# Minibinder designs against a bacterial ABM domain-containing protein

Target sequence: MSQPYLQVIAHYHAQPGAQEQVGALLARLAEHTRTEPANLYYEYFQSGSDPCHFVILEKYRDMHGLDEHRQTAHFQAIGIGQIIPLLARREVESHMVTPDS

Starting binder: SMTVKELLEKLQKEFWEMMKGYLEKLDKGDEEAFKEFKEAYKTKEYQELAKKLAEFFKEYQELNKKEQQ

This is the structural model for those sequences.
């Protein structure tokens, strides 16, 4: 845990009624994303108080790894092509983390 | 002729070039960008490219399963 990594926090807000579809698509996207060499962690969580709200926690070696993720066939086909059209809002933030050695 | 993998890679590149500007704005929760993306989503250009990408992505996954058997 001495190497820096990029922490990504994404908020997906599904359109009303699309939350089950978004959840199923996120499961498929996560499976593919975990095969990426630069992906260190990928999990998604559905809010207990707002079932349309999902939070995705991702870790990559750096911004280059996130860039590669976004250009993968699975992100483009599933993420951009299917998930994002079902959202009402999307916010993504990221920052580099340097773990204590 | 091009393989399924080569066709998928070509479509990935084209789709990414079309969408990367939208995605960067959508990251920030920009409501106008989301509106623009929804309008772009309706275009024939987007629909044709997205459909081809999904088709070749699925075909490539099936080829990978077959080769692993």

All structures and binding effects here come from computation rather than measurement.

## Around the target's A73 and Q76

Design 1. Which better describes the binder's L53Y variant: a stronger predicted binder than the start, or a weaker one?

Result: A much weaker one, as modelled. Binder L53 rests against target Q76 and A77, whereas tyrosine meets A73 and Q76. Binder Q12 and K38 also lose hydrogen bonds to target Q76 and P85, respectively. The ring with its hydroxyl may fit poorly against this helix.

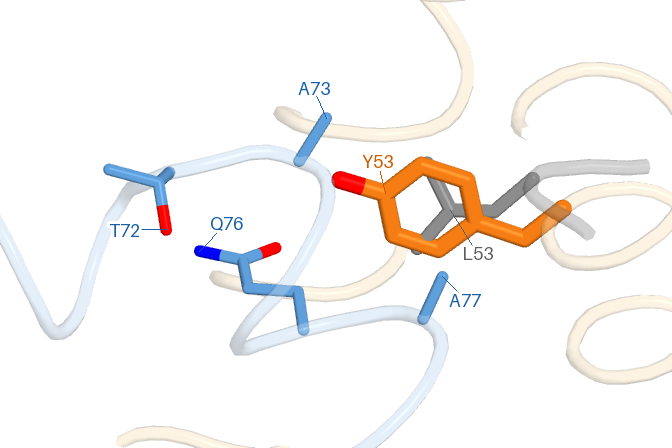
L53Y beside target T72, A73, Q76 and A77, with the old side chain gray, the new one orange and target residues blue. Here and below, any dashes link polar atoms that lie close in one sampled model; a bond that most other predictions lack is treated as absent in the text.

Design 2. What's the verdict on Q12T?

Result: Favourable: predicted binding improves, and this becomes the running best. Binder Q12 touches target A73 and hydrogen-bonds with Q71 and Q76. Threonine gives up those bonds and sits against A73 and Q76, suggesting that a compact fit matters more here.

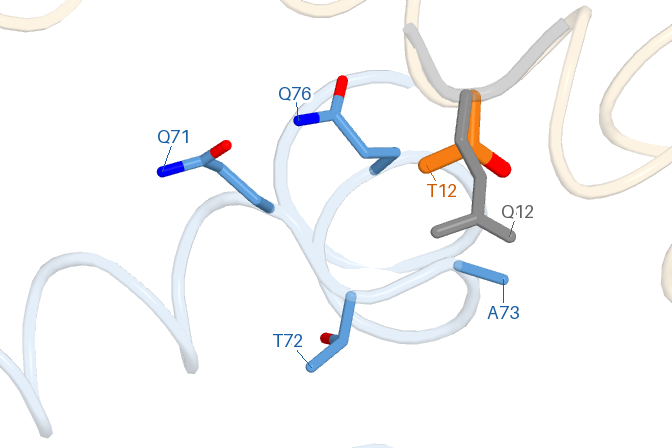
Q12T beside target Q71, T72, A73 and Q76.

## Around the target's R90, R70 and Q71

Design 3. Does L26T strengthen, weaken or preserve binding, at a best estimate?

Result: It strengthens binding greatly, by this prediction, and is carried forward. Binder L26 only grazes target I84, R90 and E91, while threonine hydrogen-bonds to R90. Binder L23 also gains packing and a backbone hydrogen bond with that arginine. A small polar side chain probably suits the charged group better than leucine does.

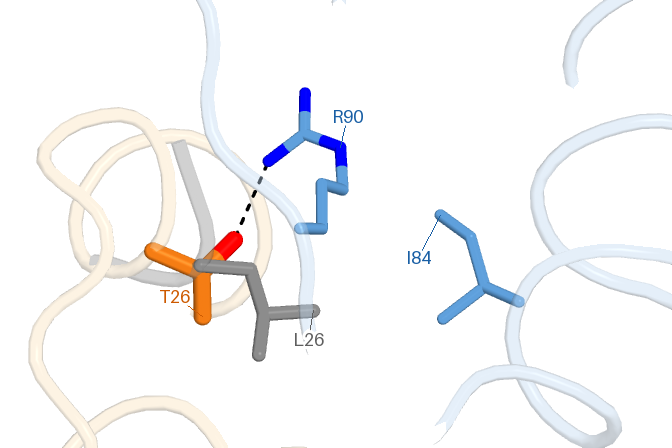
L26T beside target I84 and R90.

Design 4. What's the predicted effect of combining M19L, E24R and F57R?

Result: Negative, and strongly so. Binder position 19 keeps its contact with target I80, and binder R24 gains a salt bridge to target D67. Binder R57 abandons the ring's site on target A73, H74, A77 and I78 for polar contacts with E68 and Q71. The binder shifts, and its L8 and T12 leave target A73. The new charge pairs apparently cannot repay the lost packing, though no single change can be blamed.

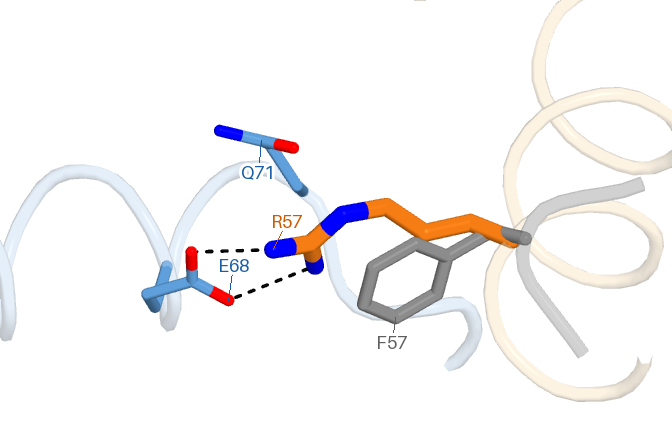
F57R beside target E68 and Q71, with the old binder laid onto the new pose.

Design 5. Can T12R, W16F and L23F together be regarded as beneficial?

Result: No, they are predicted to be highly detrimental. Binder R12 loses threonine's fit against target A73 and Q76. Binder F16 touches target D67 and Q71 but lacks tryptophan's contacts with R70, Q76 and I80. Binder F23 retains target R70, F75 and I80 while letting go of R90. Any of these losses could contribute.

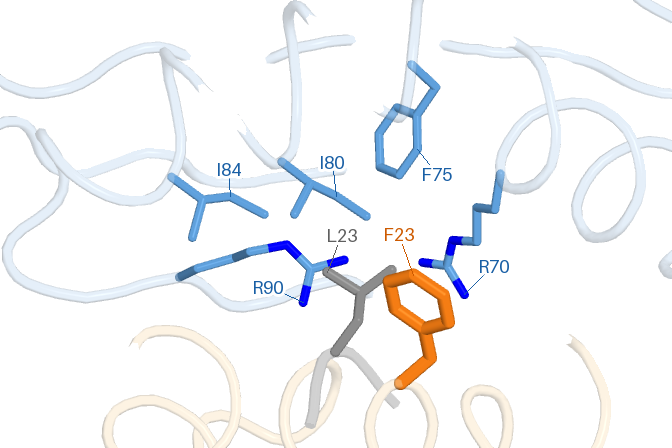
L23F beside target R70, F75, I80, I84 and R90.

Design 6. Is the L23Y variant a stronger or a weaker binder than the running best?

Result: Neither; it is predicted to bind about equally, and leucine stays. Tyrosine keeps leucine's contacts, reaches target I84 and adds a hydrogen bond to R90. Losses elsewhere, including the salt bridge from binder D27 to target R70, may cancel these gains.

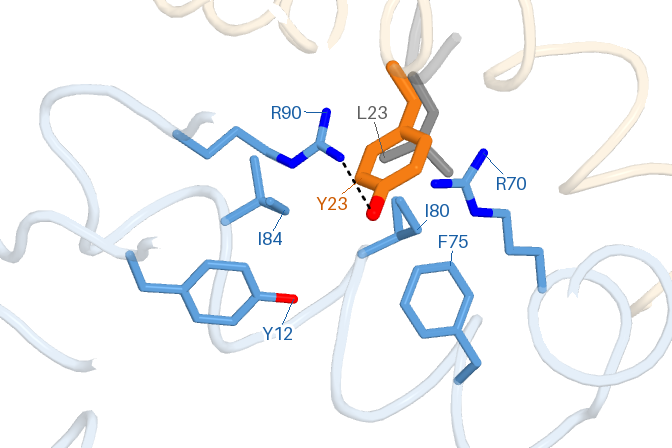
L23Y beside target Y12, R70, F75, I80, I84 and R90.

## The target's helical face, from A73 to P85

Design 7. What's the verdict on F15W, E24Y and F57W together?

Result: Unfavourable, with far weaker predicted binding. Binder W15 keeps its packing and adds a hydrogen bond to target Q76, binder Y24 bonds to target D67, and binder W57 extends to target H32. These apparent gains do not explain the outcome.

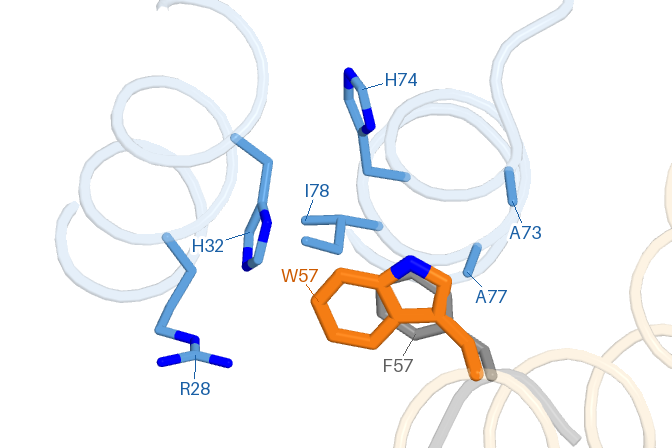
F57W, one of the combined changes, beside target R28, H32, A73, H74, A77 and I78.

Design 8. Would you expect Y41L to strengthen, weaken or preserve binding?

Result: It weakens binding, by this prediction. Binder Y41 lies against target I80, I84 and P85 and hydrogen-bonds to the I80 backbone. Leucine keeps only I84 and P85, so the ring's reach and its hydroxyl probably both help.

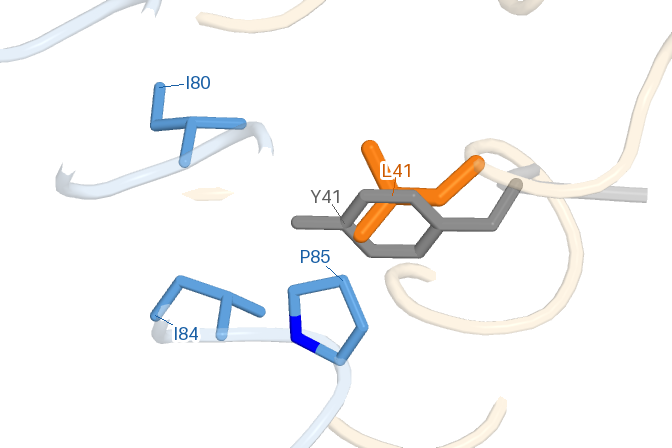
Y41L beside target I80, I84 and P85.

Design 9. What's the predicted effect of F57W alone?

Result: Neutral, so phenylalanine stays. Both rings cover target A73, H74, A77 and I78, and tryptophan's extra contact with H32 brings no clear benefit. The loss in design 7 therefore probably involves F15W, E24Y or the way the changes combine.

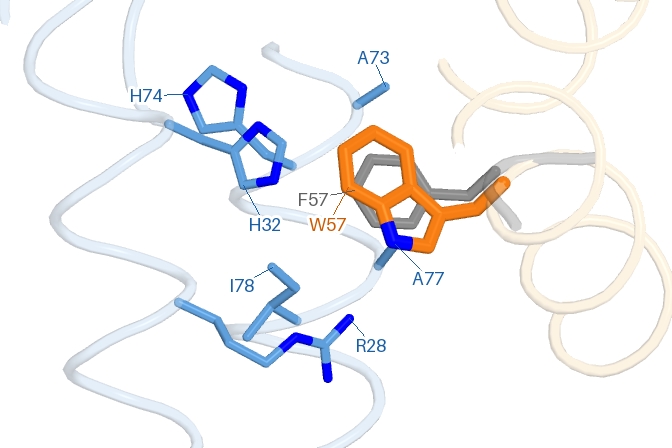
F57W beside target R28, H32, A73, H74, A77 and I78.

Design 10. Can L8Y be regarded as beneficial for engaging the target?

Result: No, it is detrimental in the prediction. Leucine and tyrosine both touch target A73, so the larger ring finds no new partner. The contacts leave the decline unexplained.

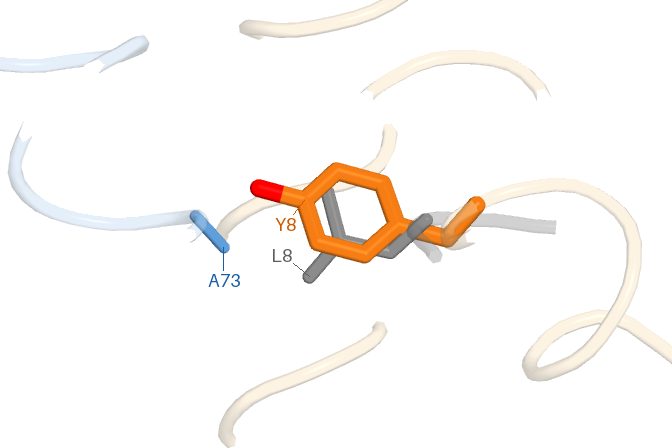
L8Y beside target A73.

Design 11. Do L53F, F56T and K58E together give a stronger or a weaker binder than the running best?

Result: A stronger predicted binder, which becomes the running best. Binder F53 keeps target Q76 and A77 and adds A73. Binder E58 forms a salt bridge with target R28, where lysine has no lasting contact, and binder position 56 has no steady partner before or after. Credit cannot be divided, although complementary charge is a plausible help. Unlike the tyrosine of design 1, phenylalanine has no hydroxyl to accommodate and retains target A77.

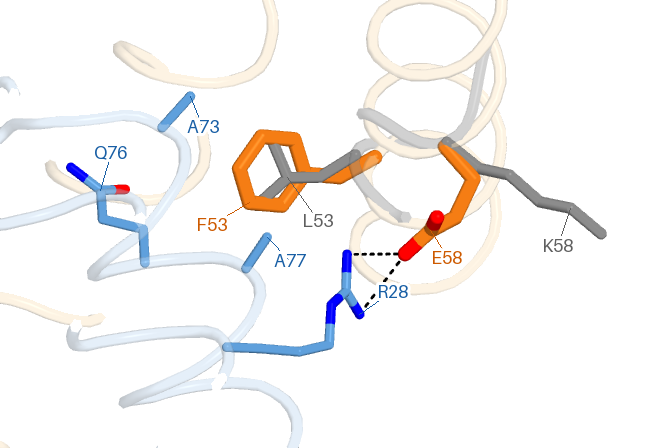
L53F and K58E beside target R28, A73, Q76 and A77.

## The target's A88 to V92 strand and its neighbours

Design 12. What's the verdict on L23E?

Result: Neutral. Predicted binding is essentially unchanged, and leucine stays. Glutamate still lies against target R70, F75 and I80 and adds a salt bridge to R70. Meanwhile, binder W16 loses its packing with target R70 and I80 and its backbone bond to Q76, which may offset the gain.

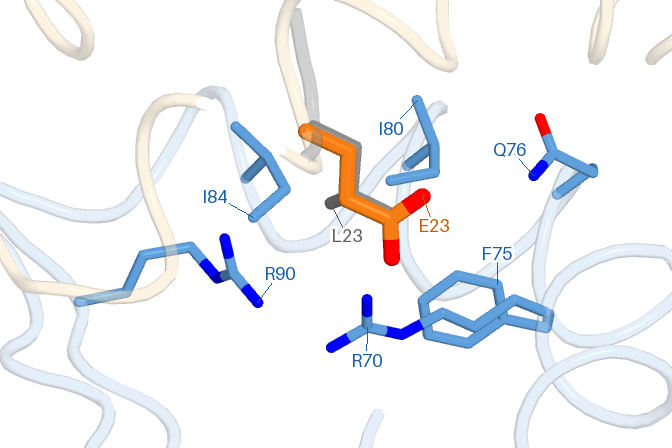
L23E beside target R70, F75, Q76, I80, I84 and R90.

Design 13. At a best estimate, does T26L strengthen, weaken or preserve binding?

Result: It weakens computed binding, so threonine stays. Restoring leucine removes the hydrogen bonds to target R90 from both binder T26 and the binder L23 backbone. Binder G29 regains a backbone bond to that residue, apparently too little to compensate. This agrees with design 3.

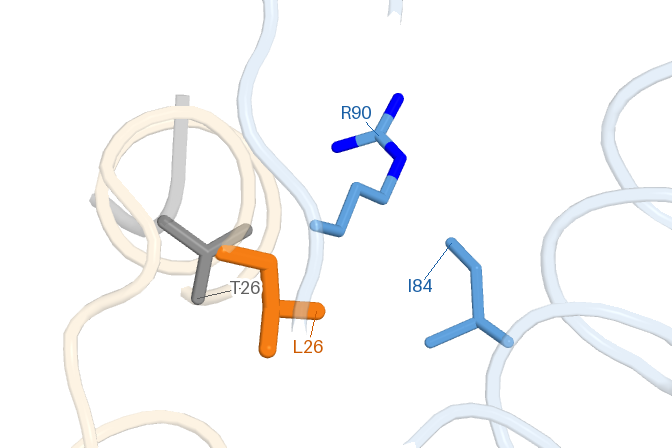
T26L beside target I84 and R90.

Design 14. What's the modelled effect of K28N?

Result: Neutral, and the change is not kept. In this binder loop, lysine and asparagine each only brush target E91, so there is probably little to gain or lose.

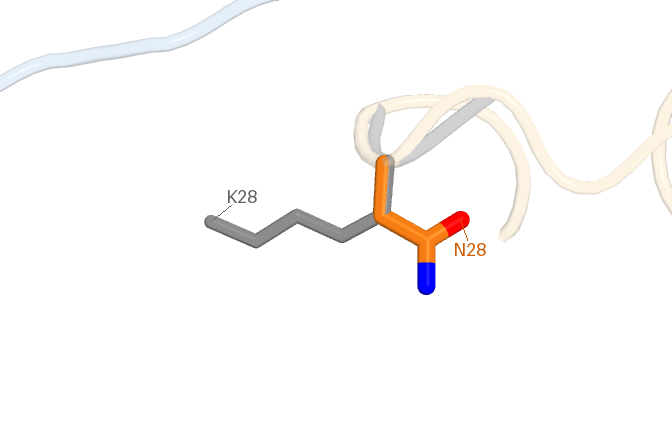
K28N, with no target residue close enough to be drawn.

Design 15. Can F34M be regarded as beneficial?

Result: No, it is predicted to be inconsequential, and phenylalanine stays. Binder F34 covers target I84, L87, A88 and R89, and methionine trades L87 for R90. A long, flexible hydrophobic side chain seems able to stand in for the ring.

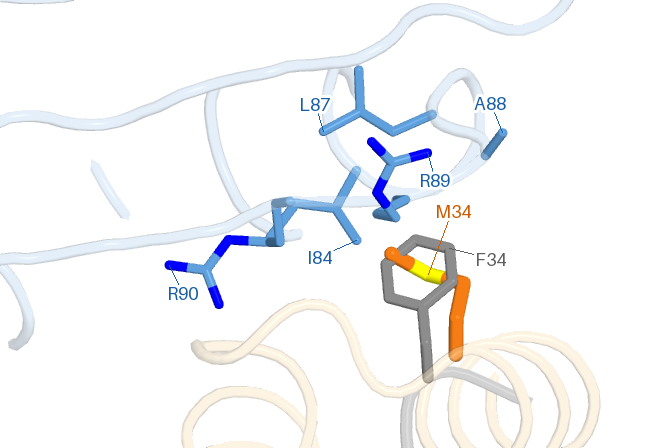
F34M beside target I84, L87, A88, R89 and R90.

Design 16. Which better describes the variant with W16T, F34L and K38V: stronger than the running best, or weaker?

Result: Far weaker, as predicted. Binder T16 holds only target Q76, giving up R70, Q71 and I80. Binder L34 no longer reaches target I84, and binder V38 stays on target P85 but cannot make lysine's hydrogen bond to the L87 backbone. Each side chain shrinks, and the cost may be shared among them.

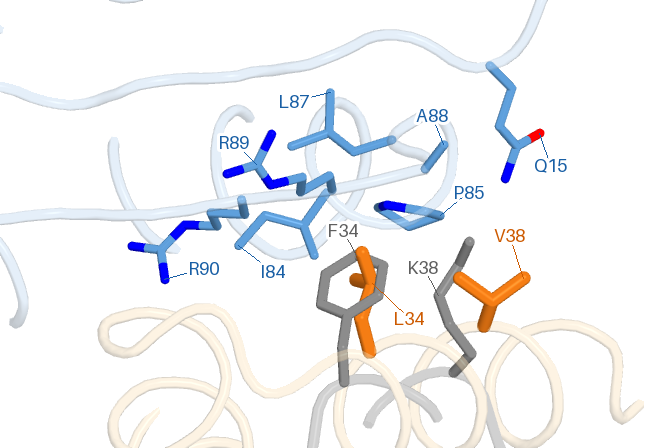
F34L and K38V beside target Q15, I84, P85, L87, A88, R89 and R90.

## Around the target's I80 and A77

Design 17. What's the verdict on F15Y?

Result: Neutral, with predicted binding about the same, so phenylalanine stays. Either ring rests on target Q76 and I80. The hydroxyl adds a hydrogen bond to the target's G81 backbone, which perhaps only repays the cost of leaving water.

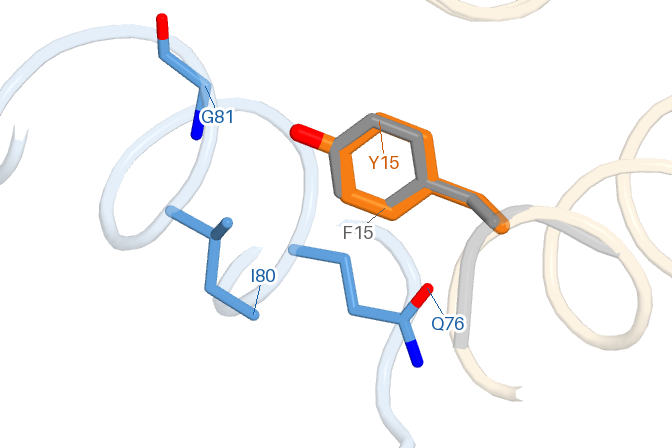
F15Y beside target Q76, I80 and G81.

Design 18. Would you expect L23V, G29I and F57L together to strengthen, weaken or preserve binding?

Result: They weaken it greatly, by this prediction. Binder V23 loses leucine's packing with target F75 and R90, while binder I29 settles against target E91. Binder L57 merely skims target A73 and A77, where the ring also covers H74 and I78. Binder L8 and T12 lose target A73 too. Reduced hydrophobic coverage is a likely cause, but none of these changes is tested alone.

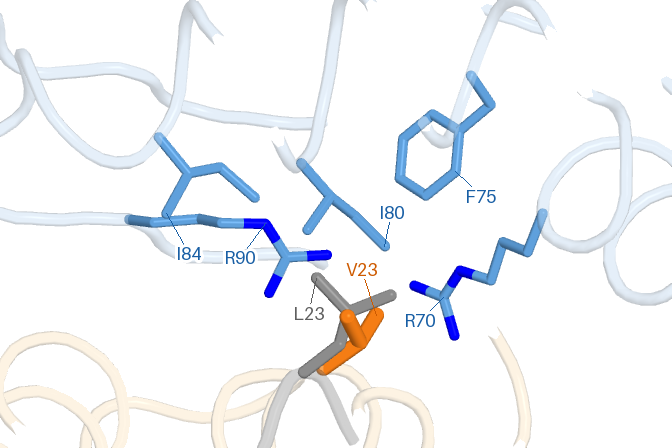
L23V beside target R70, F75, I80, I84 and R90.

Design 19. What's the predicted effect of F57Y?

Result: Neutral, and the running best stands. Tyrosine keeps target A73, H74 and A77 but loses I78. Together with design 9, this suggests that the site accepts different aromatic rings about equally.

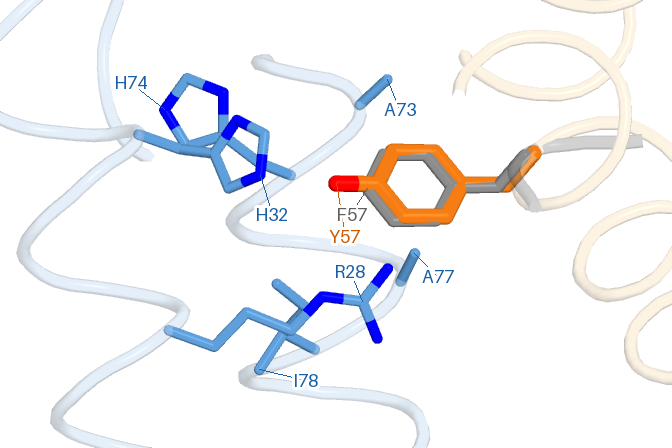
F57Y beside target R28, H32, A73, H74, A77 and I78.

## The whole interface

The best overall is design 11, which carries Q12T, L26T, L53F, F56T and K58E. It is predicted to bind far better than the start, with a confidently modelled interface.

Final binder: SMTVKELLEKLTKEFWEMMKGYLEKTDKGDEEAFKEFKEAYKTKEYQELAKKFAETFEEYQELNKKEQQ

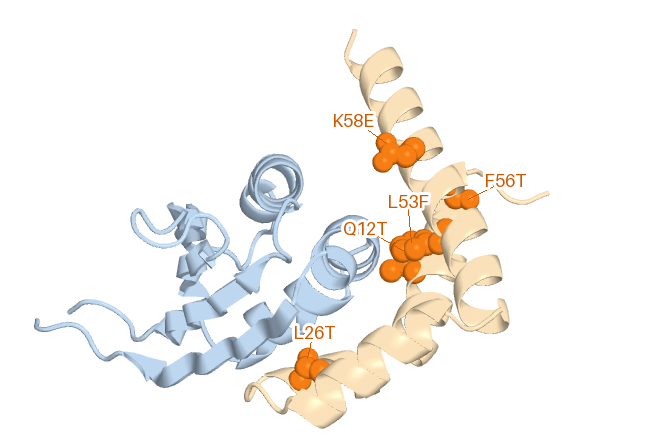
The final complex, with the target pale blue, the binder pale orange and side chains that differ from the start as orange spheres.

Along the target's A73 to I78 stretch, the predictions favour a binder with compact threonine at 12, leucine over tyrosine at 8, and an aromatic ring at 57. Binder F53 and E58, the latter facing target R28, are favoured as part of a set with T56.

Around target I80, I84 and P85, the favoured binder supplies large side chains: F15 or Y15, W16, F34 or M34, and Y41 with its bond to the target backbone. Support for binder W16 comes only from its contacts and from combined changes. Near target R70 and R90, the predictions favour a hydrogen-bonding threonine at binder 26 and accept leucine, tyrosine or glutamate at 23. Binder D27 pairs with both arginines, although it is never varied.

The predictions argue against tyrosine at binder 8 or 53, leucine at 26 or 41, and shrinking several interface side chains at once. They favour preserving existing packing, since an extra hydrogen bond or salt bridge often brings no computed gain.